The target is an antitoxin Xre/MbcA/ParS-like toxin-binding domain-containing protein from Cytophagales, and the sequence shown may be one domain of it. Antitoxins of this kind neutralize a partner toxin.

Target sequence: MKTNQQLAPQLTGLRAKRPVQIKPNGLDARLNQLAQQLGVTLKELAPLLQLSESTLHRLRRQNALSGPTAERVELLQQAIQHGLRVYAGNEQALRDWLRYPLGELDGRTPLQTLTTIAGFTQVNDVLGRIEHGIFY

The site combines helical residues, among them Tyr87, Ala93, Asp96, Trp97 and Ile130, with loop residues such as Tyr100, Glu104, Gly133, Ile134 and Phe135. It is mostly greasy and aromatic, with acidic spots at Asp96, Glu104 and Glu131.

The binder is a nanobody, numbered here sequentially along its chain.

Starting binder: QVQLVETGGGLVQPGGSLRLSCTASGFPFSLFRMTWYRQAPGKQRELVAVISPTGSSTNYTDSVRGRFTISRDNTKNMVYLQMNSLKPEDTAVYYCNVYDGNSWGQGTQVTVSS

Predicted complex (target, then binder):
């Protein structure tokens, strides 16, 4: 996202231009839903998207995602849908599972593991084993 | 610490029935798949049945399909195996386990003999 015509410098005596109120921020609604389903605050969602808090706040106001961030949002949404299939739509069970330390994740929780791309694959593999139930 | 206690085994004639129970503790039972295994003398442990965390989905090895029924009660942290039409080849020690668990109980002996 690029900065359009910058707000006039603060020296102009005017702090901010009047807000443009167009319509509800669709991105903000999506991010709040994602945070709710994971059981995290928006502050805690930022590292799951590999963003700083300031960058996340900026993207929300601009109602736009970069390509890499959009992909990360999609991956998290896919993991949530996978987990909801496993738990028959029970969001609280999924949130509880996301916070349970697993030996196959070296004692980390699934939520902690989701902060990296490799971790995303690990968490989805665990959910797949739960869903399909193959003992080797 | 995960603990699994299997009960309900015994000696039964071919064609008979037994109901195995497993009491689980030390982990959030309702979040995990539960599985029954069995091990016959001189053989490798084999999968018998599996049940999803909610109990909505089950699967069985072919040799017991239609004869055995796995079920669970998440309010009591219990899983069950109803075994009907028992055959001598069902003779084994039966174990329950959590899907990703490394802990095993003592098992319960099932002997089907005429």
């Amino acid at each position: 996202m690029k900065t359009n015509q910058q707000l006039a410098p603060q020296l102009t005596g005017l702090r901010a231009k009047r807000p443009v109120q167009i319509k509800p921020n669709g991105l903000d609604a999506r991010l709040n839903q994602l945070a709710q389903q994971l059981g995290v605050t928006l502050k805690e969602l930022a590292p799951l998207l590999q963003l700083s808090e300031s960058t996340l706040h900026r993207l929300r106001r601009q109602n736009a995602l970069s390509g890499p961030t959009a992909e990360r949002v999609e991956l998290l949404q896919q993991a949530i849908q996978h987990g909801l299939r496993v738990y028959a739509g029970n969001e609280q069970a999924l949130r509880d599972w996301l916070r349970y330390p697993l030996g196959e994740l070296d004692g980390r929780t699934p939520l902690q593991t989701l902060t990296t791309i490799a971790g995303f694959t690990q968490v989805n593999d665990v959910l797949g084993r739960i869903e399909h139930g193959i003992f080797y | 610490q995960v603990q699994l206690v299997e009960t309900g085994g015994g000696l039964v004639q071919p064609g008979g029935s037994l109901r195995l129970s497993c009491t689980a503790s030390g982990f959030p039972f309702s979040l995990f798949r539960m599985t029954w295994y069995r091990q016959a003398p001189g053989k490798q442990r084999e999968l018998v049945a599996v049940i999803s965390p909610t109990g909505s989905s089950t699967n069985y090895t072919d040799s017991v399909r239609g004869r055995f029924t796995i079920s669970r009660d998440n309010t009591k942290n219990m899983v069950y195996l109803q075994m009907n039409s028992l055959k001598p080849e069902d003779t084994a020690v039966y174990y329950c386990n959590v899907y990703d668990g490394n802990s095993w109980g003592q098992g319960t002996q099932v002997t089907v003999s005429s």

In its modelled complex, CDR1 does much of the work. The binder's Leu31 packs on the target's Ala93 and Asp96, and its backbone hydrogen-bonds to Tyr87. Pro28 and Phe32 pack on Tyr100, and Arg33 on Ile130. In CDR2, Pro53 packs on Tyr87 and Ile130, with Thr54 also on Tyr87. Framework Leu47 and CDR3 Tyr99 rest against Phe135, while Asp100 sits near Glu104, a pairing of like charges.

All the structures here are modelled and every effect on binding is computed from them; none has been tested by experiment.

## Round 1: F27Y and P53L

What happens when CDR1 takes F27Y and CDR2 takes P53L together?

Result: The pair is expected to reduce affinity greatly, so the working design stays unchanged. Before the change, Phe27 only grazes the target's Tyr100, while Pro53 packs on Tyr87 and Ile130. Afterwards the model finds no reliable placement for the binder, so no new contacts can be described. Leucine is greasy too, so loss of hydrophobic character does not explain the result, and the two mutations cannot be separated.

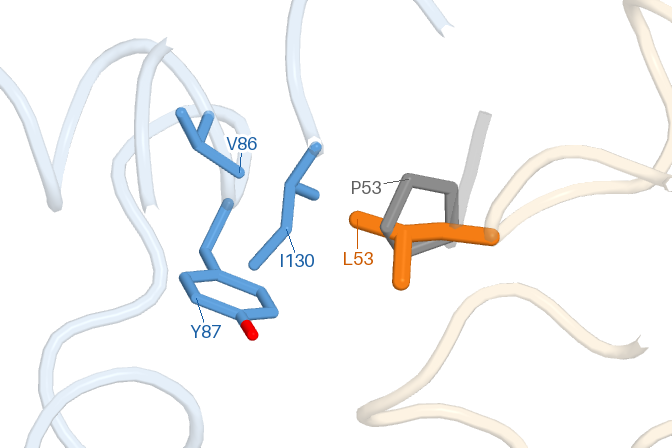
P53L in close-up, with the old side chain gray, the new one orange, and the target's Val86, Tyr87 and Ile130 blue. Dashes in these pictures mark polar contacts in a single prediction; some don't hold up in repeat predictions, and the text doesn't count them.

## Round 2: F32D and P53S

Can this surface accept two more polar side chains, F32D in CDR1 and P53S in CDR2?

Result: The modelled interface deteriorates severely, and neither mutation is kept. Phe32 starts out packed on Tyr100 and Leu102, and Pro53 on Tyr87 and Ile130. The mutated binder has no dependable pose. Swapping two greasy side chains for polar ones probably suits these neighbors poorly, but the pair does not show which swap matters more.

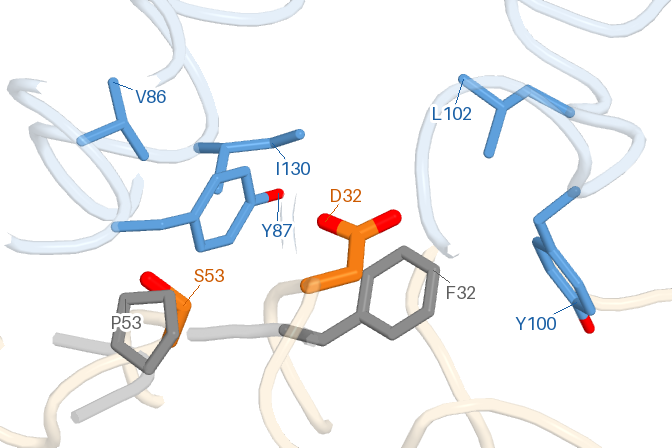
P53S and F32D in close-up, with the target's Val86, Tyr87, Tyr100, Leu102 and Ile130.

## Round 3: G26K

Does a long, positive side chain at the edge of CDR1 find something to hold?

Result: G26K leaves predicted affinity essentially unchanged, and the working design keeps Gly26. Neither the glycine nor the lysine makes a steady contact with the target. A charge that meets no partner likely has little to offer here.

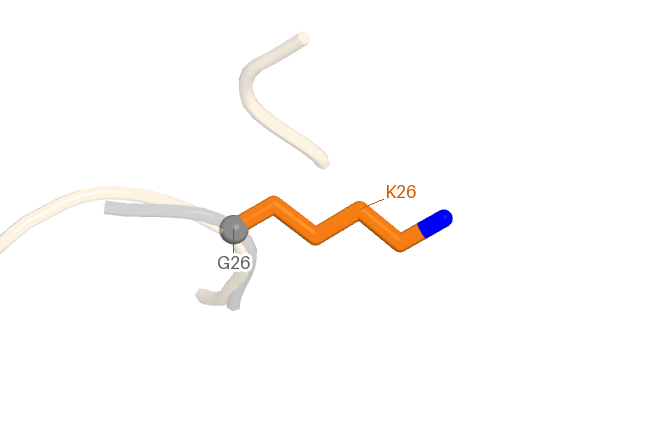
G26K in close-up, the old binder laid onto the new pose, with no target residue close enough to be drawn.

## Round 4: P28H

Pro28 sits in CDR1. Would a histidine, larger and more polar, serve better?

Result: No clear change is predicted for P28H, so proline remains. The contacts do shift: Pro28 packs on the target's Tyr100, whereas His28 only brushes Asp96, and the binder's Phe32 lets go of Leu102. These losses would suggest a weaker interface, yet the prediction barely moves, and the contacts do not say why.

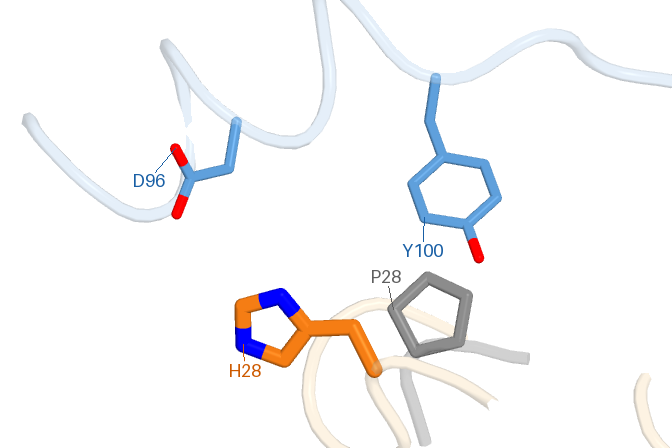
P28H in close-up, with the target's Asp96 and Tyr100.

## Round 5: P53S

What does P53S do in CDR2 when it is the only mutation?

Result: Predicted affinity falls sharply, and Pro53 stays in the working design. The proline's packing on Tyr87 and Ile130 gives way to a model with no trustworthy pose. Because nothing else changes, this loss belongs to P53S itself. Serine is smaller and more polar, so it probably cannot replace the proline's greasy contact.

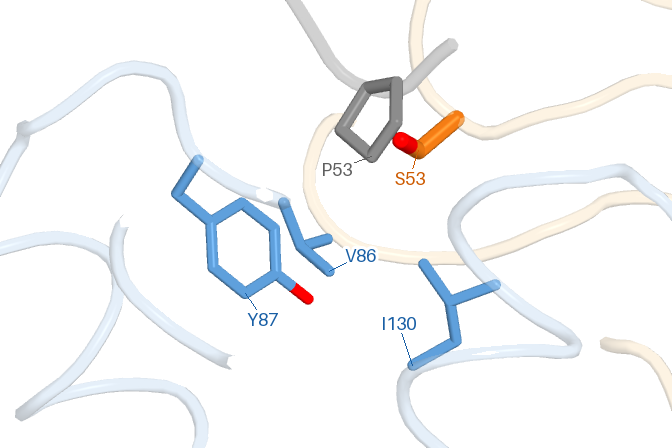
P53S in close-up, with the target's Val86, Tyr87 and Ile130.

## Round 6: R33L

Arg33 lies in CDR1. Is its charge needed, or would a greasy leucine do?

Result: R33L is expected to leave affinity about where it was, and the arginine is retained. Both side chains pack on the target's Ile130, and with leucine present the binder's Asn59 also reaches Ile134. The shared packing on Ile130 may be why the swap is tolerated in this version of the binder.

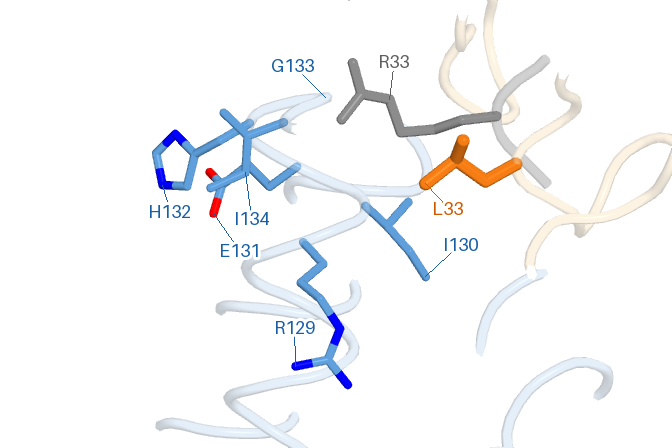
R33L in close-up, with the target's Arg129, Ile130, Glu131, His132, Gly133 and Ile134.

## Round 7: L31V and T54S

What if two contact residues are trimmed at once, L31V in CDR1 and T54S in CDR2?

Result: The modelled interface deteriorates, and both mutations are dropped. Val31 keeps the backbone hydrogen bond to Tyr87 and packs on Tyr87, Ala93 and Trp97, but no longer on Asp96. Thr54 packs on Tyr87; Ser54 has no steady contact. The binder's Phe32 also loses Leu102. Smaller side chains probably fill this surface less well, though the blame cannot be divided.

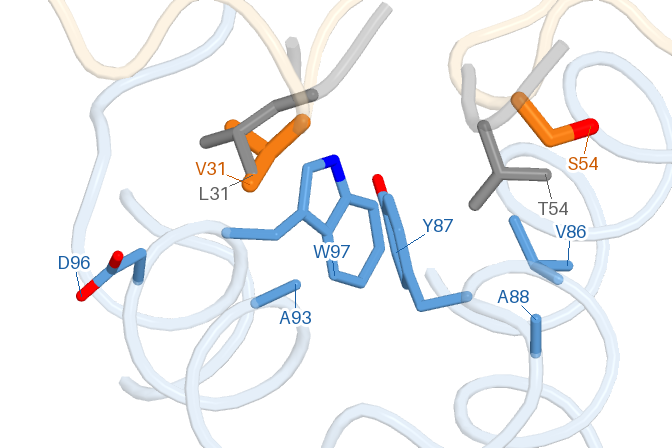
L31V and T54S in close-up, with the target's Val86, Tyr87, Ala88, Ala93, Asp96 and Trp97.

## Round 8: S30Y

Ser30 is a small CDR1 residue. What might a tyrosine do in its place?

Result: S30Y is expected to enhance affinity, and it is carried forward into the working design. The serine only grazes Tyr87. The tyrosine packs on the target's Ala93 and hydrogen-bonds to Asp96. A large aromatic ring with a polar end likely suits a spot where a greasy residue and an acidic one lie close together.

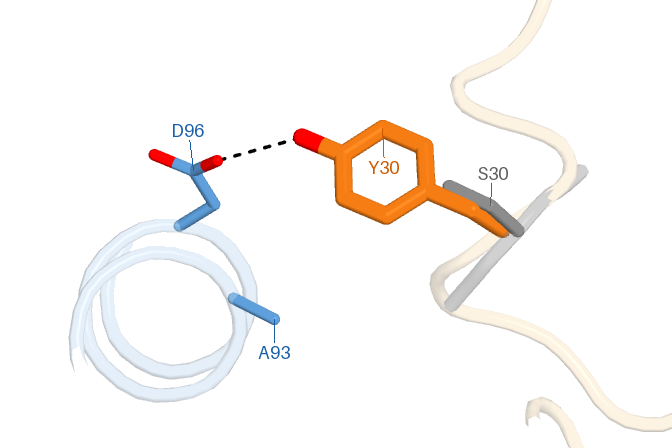
S30Y in close-up, with the target's Ala93 and Asp96.

## Round 9: Y30R and T54S

Asp96 is negative. Would an arginine beat the new tyrosine if Y30R is made alongside T54S?

Result: This pair is expected to reduce affinity, so Tyr30 and Thr54 both stay. Arg30 still packs on Ala93 and forms a salt bridge with Asp96, yet that is not enough to rescue the combination. Ser54 gives up Thr54's packing on Tyr87 for slight touches on Val86 and Ala88, and the binder's Arg33 moves from Ile130 to Gly133. The lost packing may outweigh the added charge pairing, but which mutation costs more is unresolved.

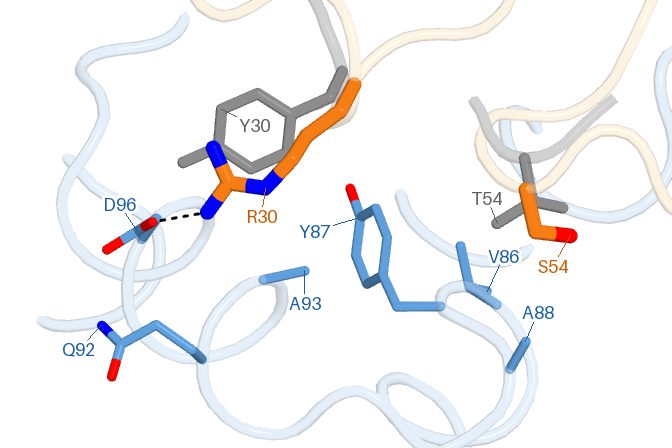
Y30R and T54S in close-up, with the target's Val86, Tyr87, Ala88, Gln92, Ala93 and Asp96.

## Round 10: P53V and Y99P

Can valine stand in for the CDR2 proline while CDR3 takes Y99P?

Result: The modelled interface deteriorates, and neither mutation is adopted. Val53 keeps the packing on Tyr87 but loses Ile130, and the binder's Thr54 no longer packs on Tyr87. Tyr99 has only light contact with Ile134, Phe135 and Tyr136, and Pro99 has none that is steady. Less packing overall is a likely reason, with the two mutations' shares unknown.

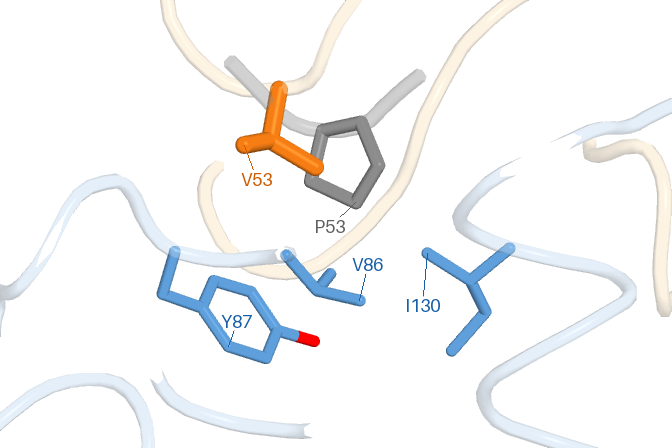
P53V in close-up, with the target's Val86, Tyr87 and Ile130.

## Round 11: F27V

Phe27 sits in CDR1. Does it need its aromatic ring?

Result: F27V brings no clear change in predicted affinity, and phenylalanine stays. Either side chain just grazes the target's Tyr100, while the binder's Tyr99 gains packing on Glu104. A position with so little contact probably has little influence.

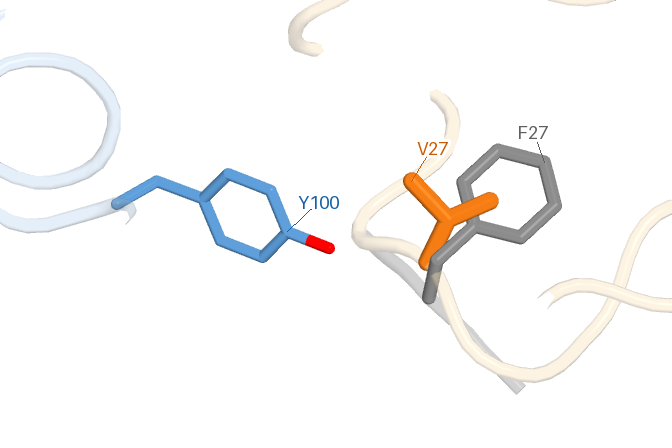
F27V in close-up, with the target's Tyr100.

## Round 12: P28I

Would a bulkier greasy residue at position 28 make more of Tyr100?

Result: P28I is expected to reduce affinity, and Pro28 is kept. This is a puzzle, because Ile28 still packs on the target's Tyr100 and the binder's Leu31 now packs there too. The listed contacts do not account for the loss.

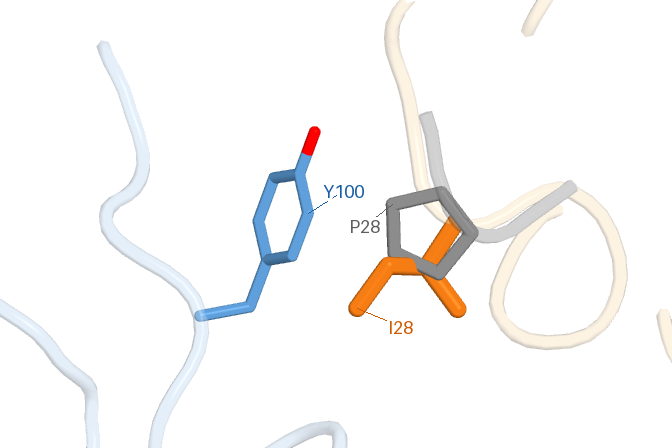
P28I in close-up, with the target's Tyr100.

## Round 13: F32R

Phe32 is a greasy CDR1 residue. What follows from making it positive?

Result: The modelled interface improves, and F32R joins S30Y in the working design. Arg32 still packs on Tyr100 but gives up Leu102. Elsewhere, the binder's Arg33 trades a hydrogen bond to the backbone of Arg129 for a salt bridge with Glu104, Ser57 hydrogen-bonds to the backbone of Gly133, and Asn59 packs on Gly133. The new polar and charged contacts plausibly repay the lost greasy one.

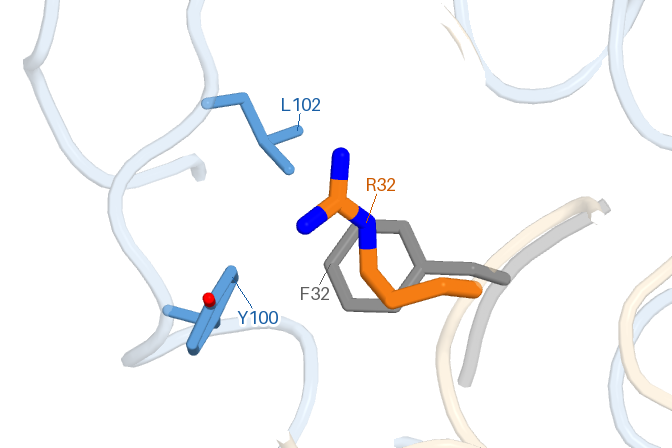
F32R in close-up, with the target's Tyr100 and Leu102.

## Round 14: L31Q

Leu31 hydrogen-bonds through its backbone. Does its side chain matter as well?

Result: L31Q is expected to reduce affinity greatly, and leucine remains. Gln31 keeps the backbone hydrogen bond to Tyr87 and still packs on Asp96 and Trp97, but loses its packing on Tyr87 and Ala93. A polar side chain is probably a poor match for this largely greasy patch, even with the backbone bond intact.

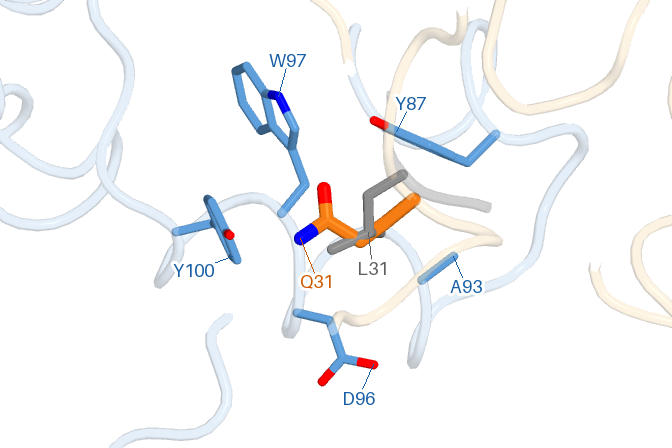
L31Q in close-up, with the target's Tyr87, Ala93, Asp96, Trp97 and Tyr100.

## Round 15: L31F and S57G

If position 31 favors grease, is a larger aromatic better? L31F is tried together with S57G in CDR2.

Result: Predicted affinity falls, and both mutations are set aside. Phe31 keeps the backbone bond to Tyr87 and gains Tyr100, but loses Ala93. Ser57 hydrogen-bonds to the backbone of Glu131 and Gly133, whereas Gly57 merely touches Glu131. Glycine has no side chain to make those bonds, a likely cost, though L31F may contribute too.

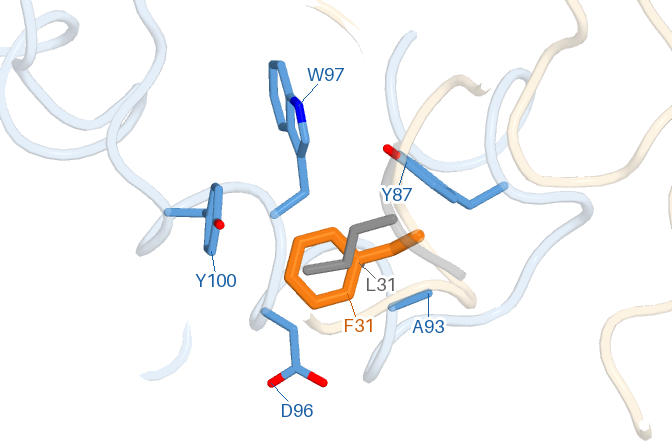
L31F in close-up, with the target's Tyr87, Ala93, Asp96, Trp97 and Tyr100.

## Round 16: V50I and N102D

What do a slightly larger greasy residue in CDR2, V50I, and a negative charge in CDR3, N102D, do together?

Result: The pair is expected to enhance affinity, and both mutations enter the working design. Val50 packs on Gly133 and Phe135; Ile50 packs on Phe135 alone. Residue 102 has no steady target contact before or after. The contacts therefore do not explain the gain, nor show which mutation supplies it.

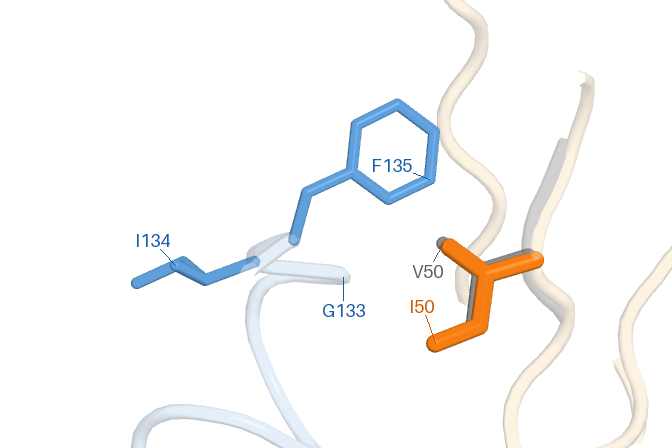
V50I in close-up, with the target's Gly133, Ile134 and Phe135.

## Round 17: R32H and I50L

Can histidine replace Arg32 while leucine replaces Ile50?

Result: The modelled interface deteriorates, and Arg32 and Ile50 are retained. His32 packs on Tyr100 but loses the arginine's hydrogen bond to it. Leu50 packs on Phe135 and regains Gly133. The binder's Tyr99 lets go of Glu104, and Asp100 moves out of its unfavorable closeness to that same residue. The lost polar contact at position 32 may contribute, but the pair leaves this open.

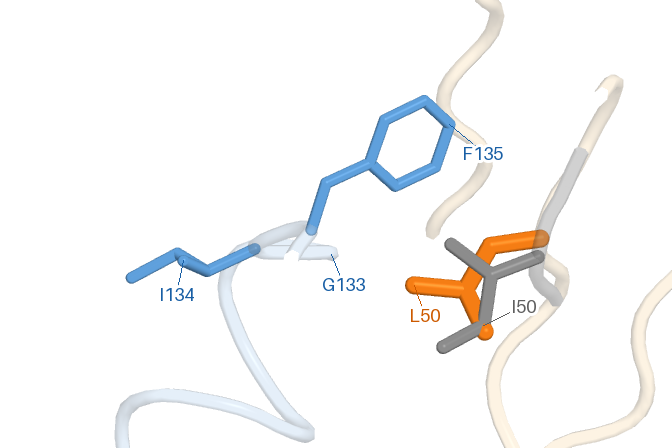
I50L in close-up, with the target's Gly133, Ile134 and Phe135.

## The overall best design

The best design carries S30Y, F32R, V50I and N102D, and its predicted affinity is far better than the starting binder's.

Final binder: QVQLVETGGGLVQPGGSLRLSCTASGFPFYLRRMTWYRQAPGKQRELVAIISPTGSSTNYTDSVRGRFTISRDNTKNMVYLQMNSLKPEDTAVYYCNVYDGDSWGQGTQVTVSS

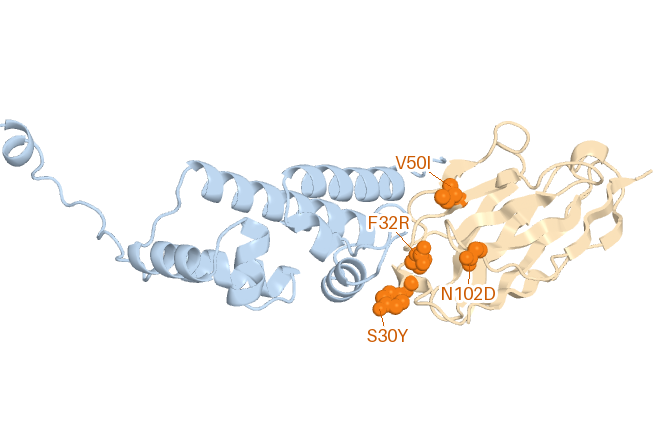
The whole final complex, with the target pale blue, the binder pale orange, and the side chains that differ from the start shown as orange spheres.

## What this target wants from a binder

The predictions favor a CDR1 that mixes grease with well-placed polarity. Position 31 needs a greasy side chain against Tyr87, Ala93, Asp96 and Trp97: glutamine alone is very costly, while valine and phenylalanine fall short only in pairs, so leucine's advantage over them is less certain. Position 30 suits tyrosine, which reaches both Ala93 and Asp96. Position 32 favors arginine over phenylalanine beside Tyr100; aspartate and histidine fare worse, but only in company.

In CDR2, proline at 53 is the safest choice against Tyr87 and Ile130. Serine alone is severely damaging, and leucine and valine also sit in losing pairs. Thr54 and Ser57 are worth keeping for their contacts, although their replacements are never tested alone. Isoleucine at 50 belongs to a winning pair, so its own value is unproven, as is that of aspartate at 102.

Some positions are more forgiving. Position 26 gains nothing from lysine, and position 27 tolerates valine. Position 28 accepts histidine but not isoleucine, for no visible reason. Arg33 can become leucine in the starting binder, but in the final design it forms a salt bridge with Glu104, where that swap is untested.

What to avoid, then, is polarity at 31, serine at 53, and the assumption that a new charge or an extra contact must help: the salt bridge in round 9 and the added packing in round 12 both accompany predicted losses.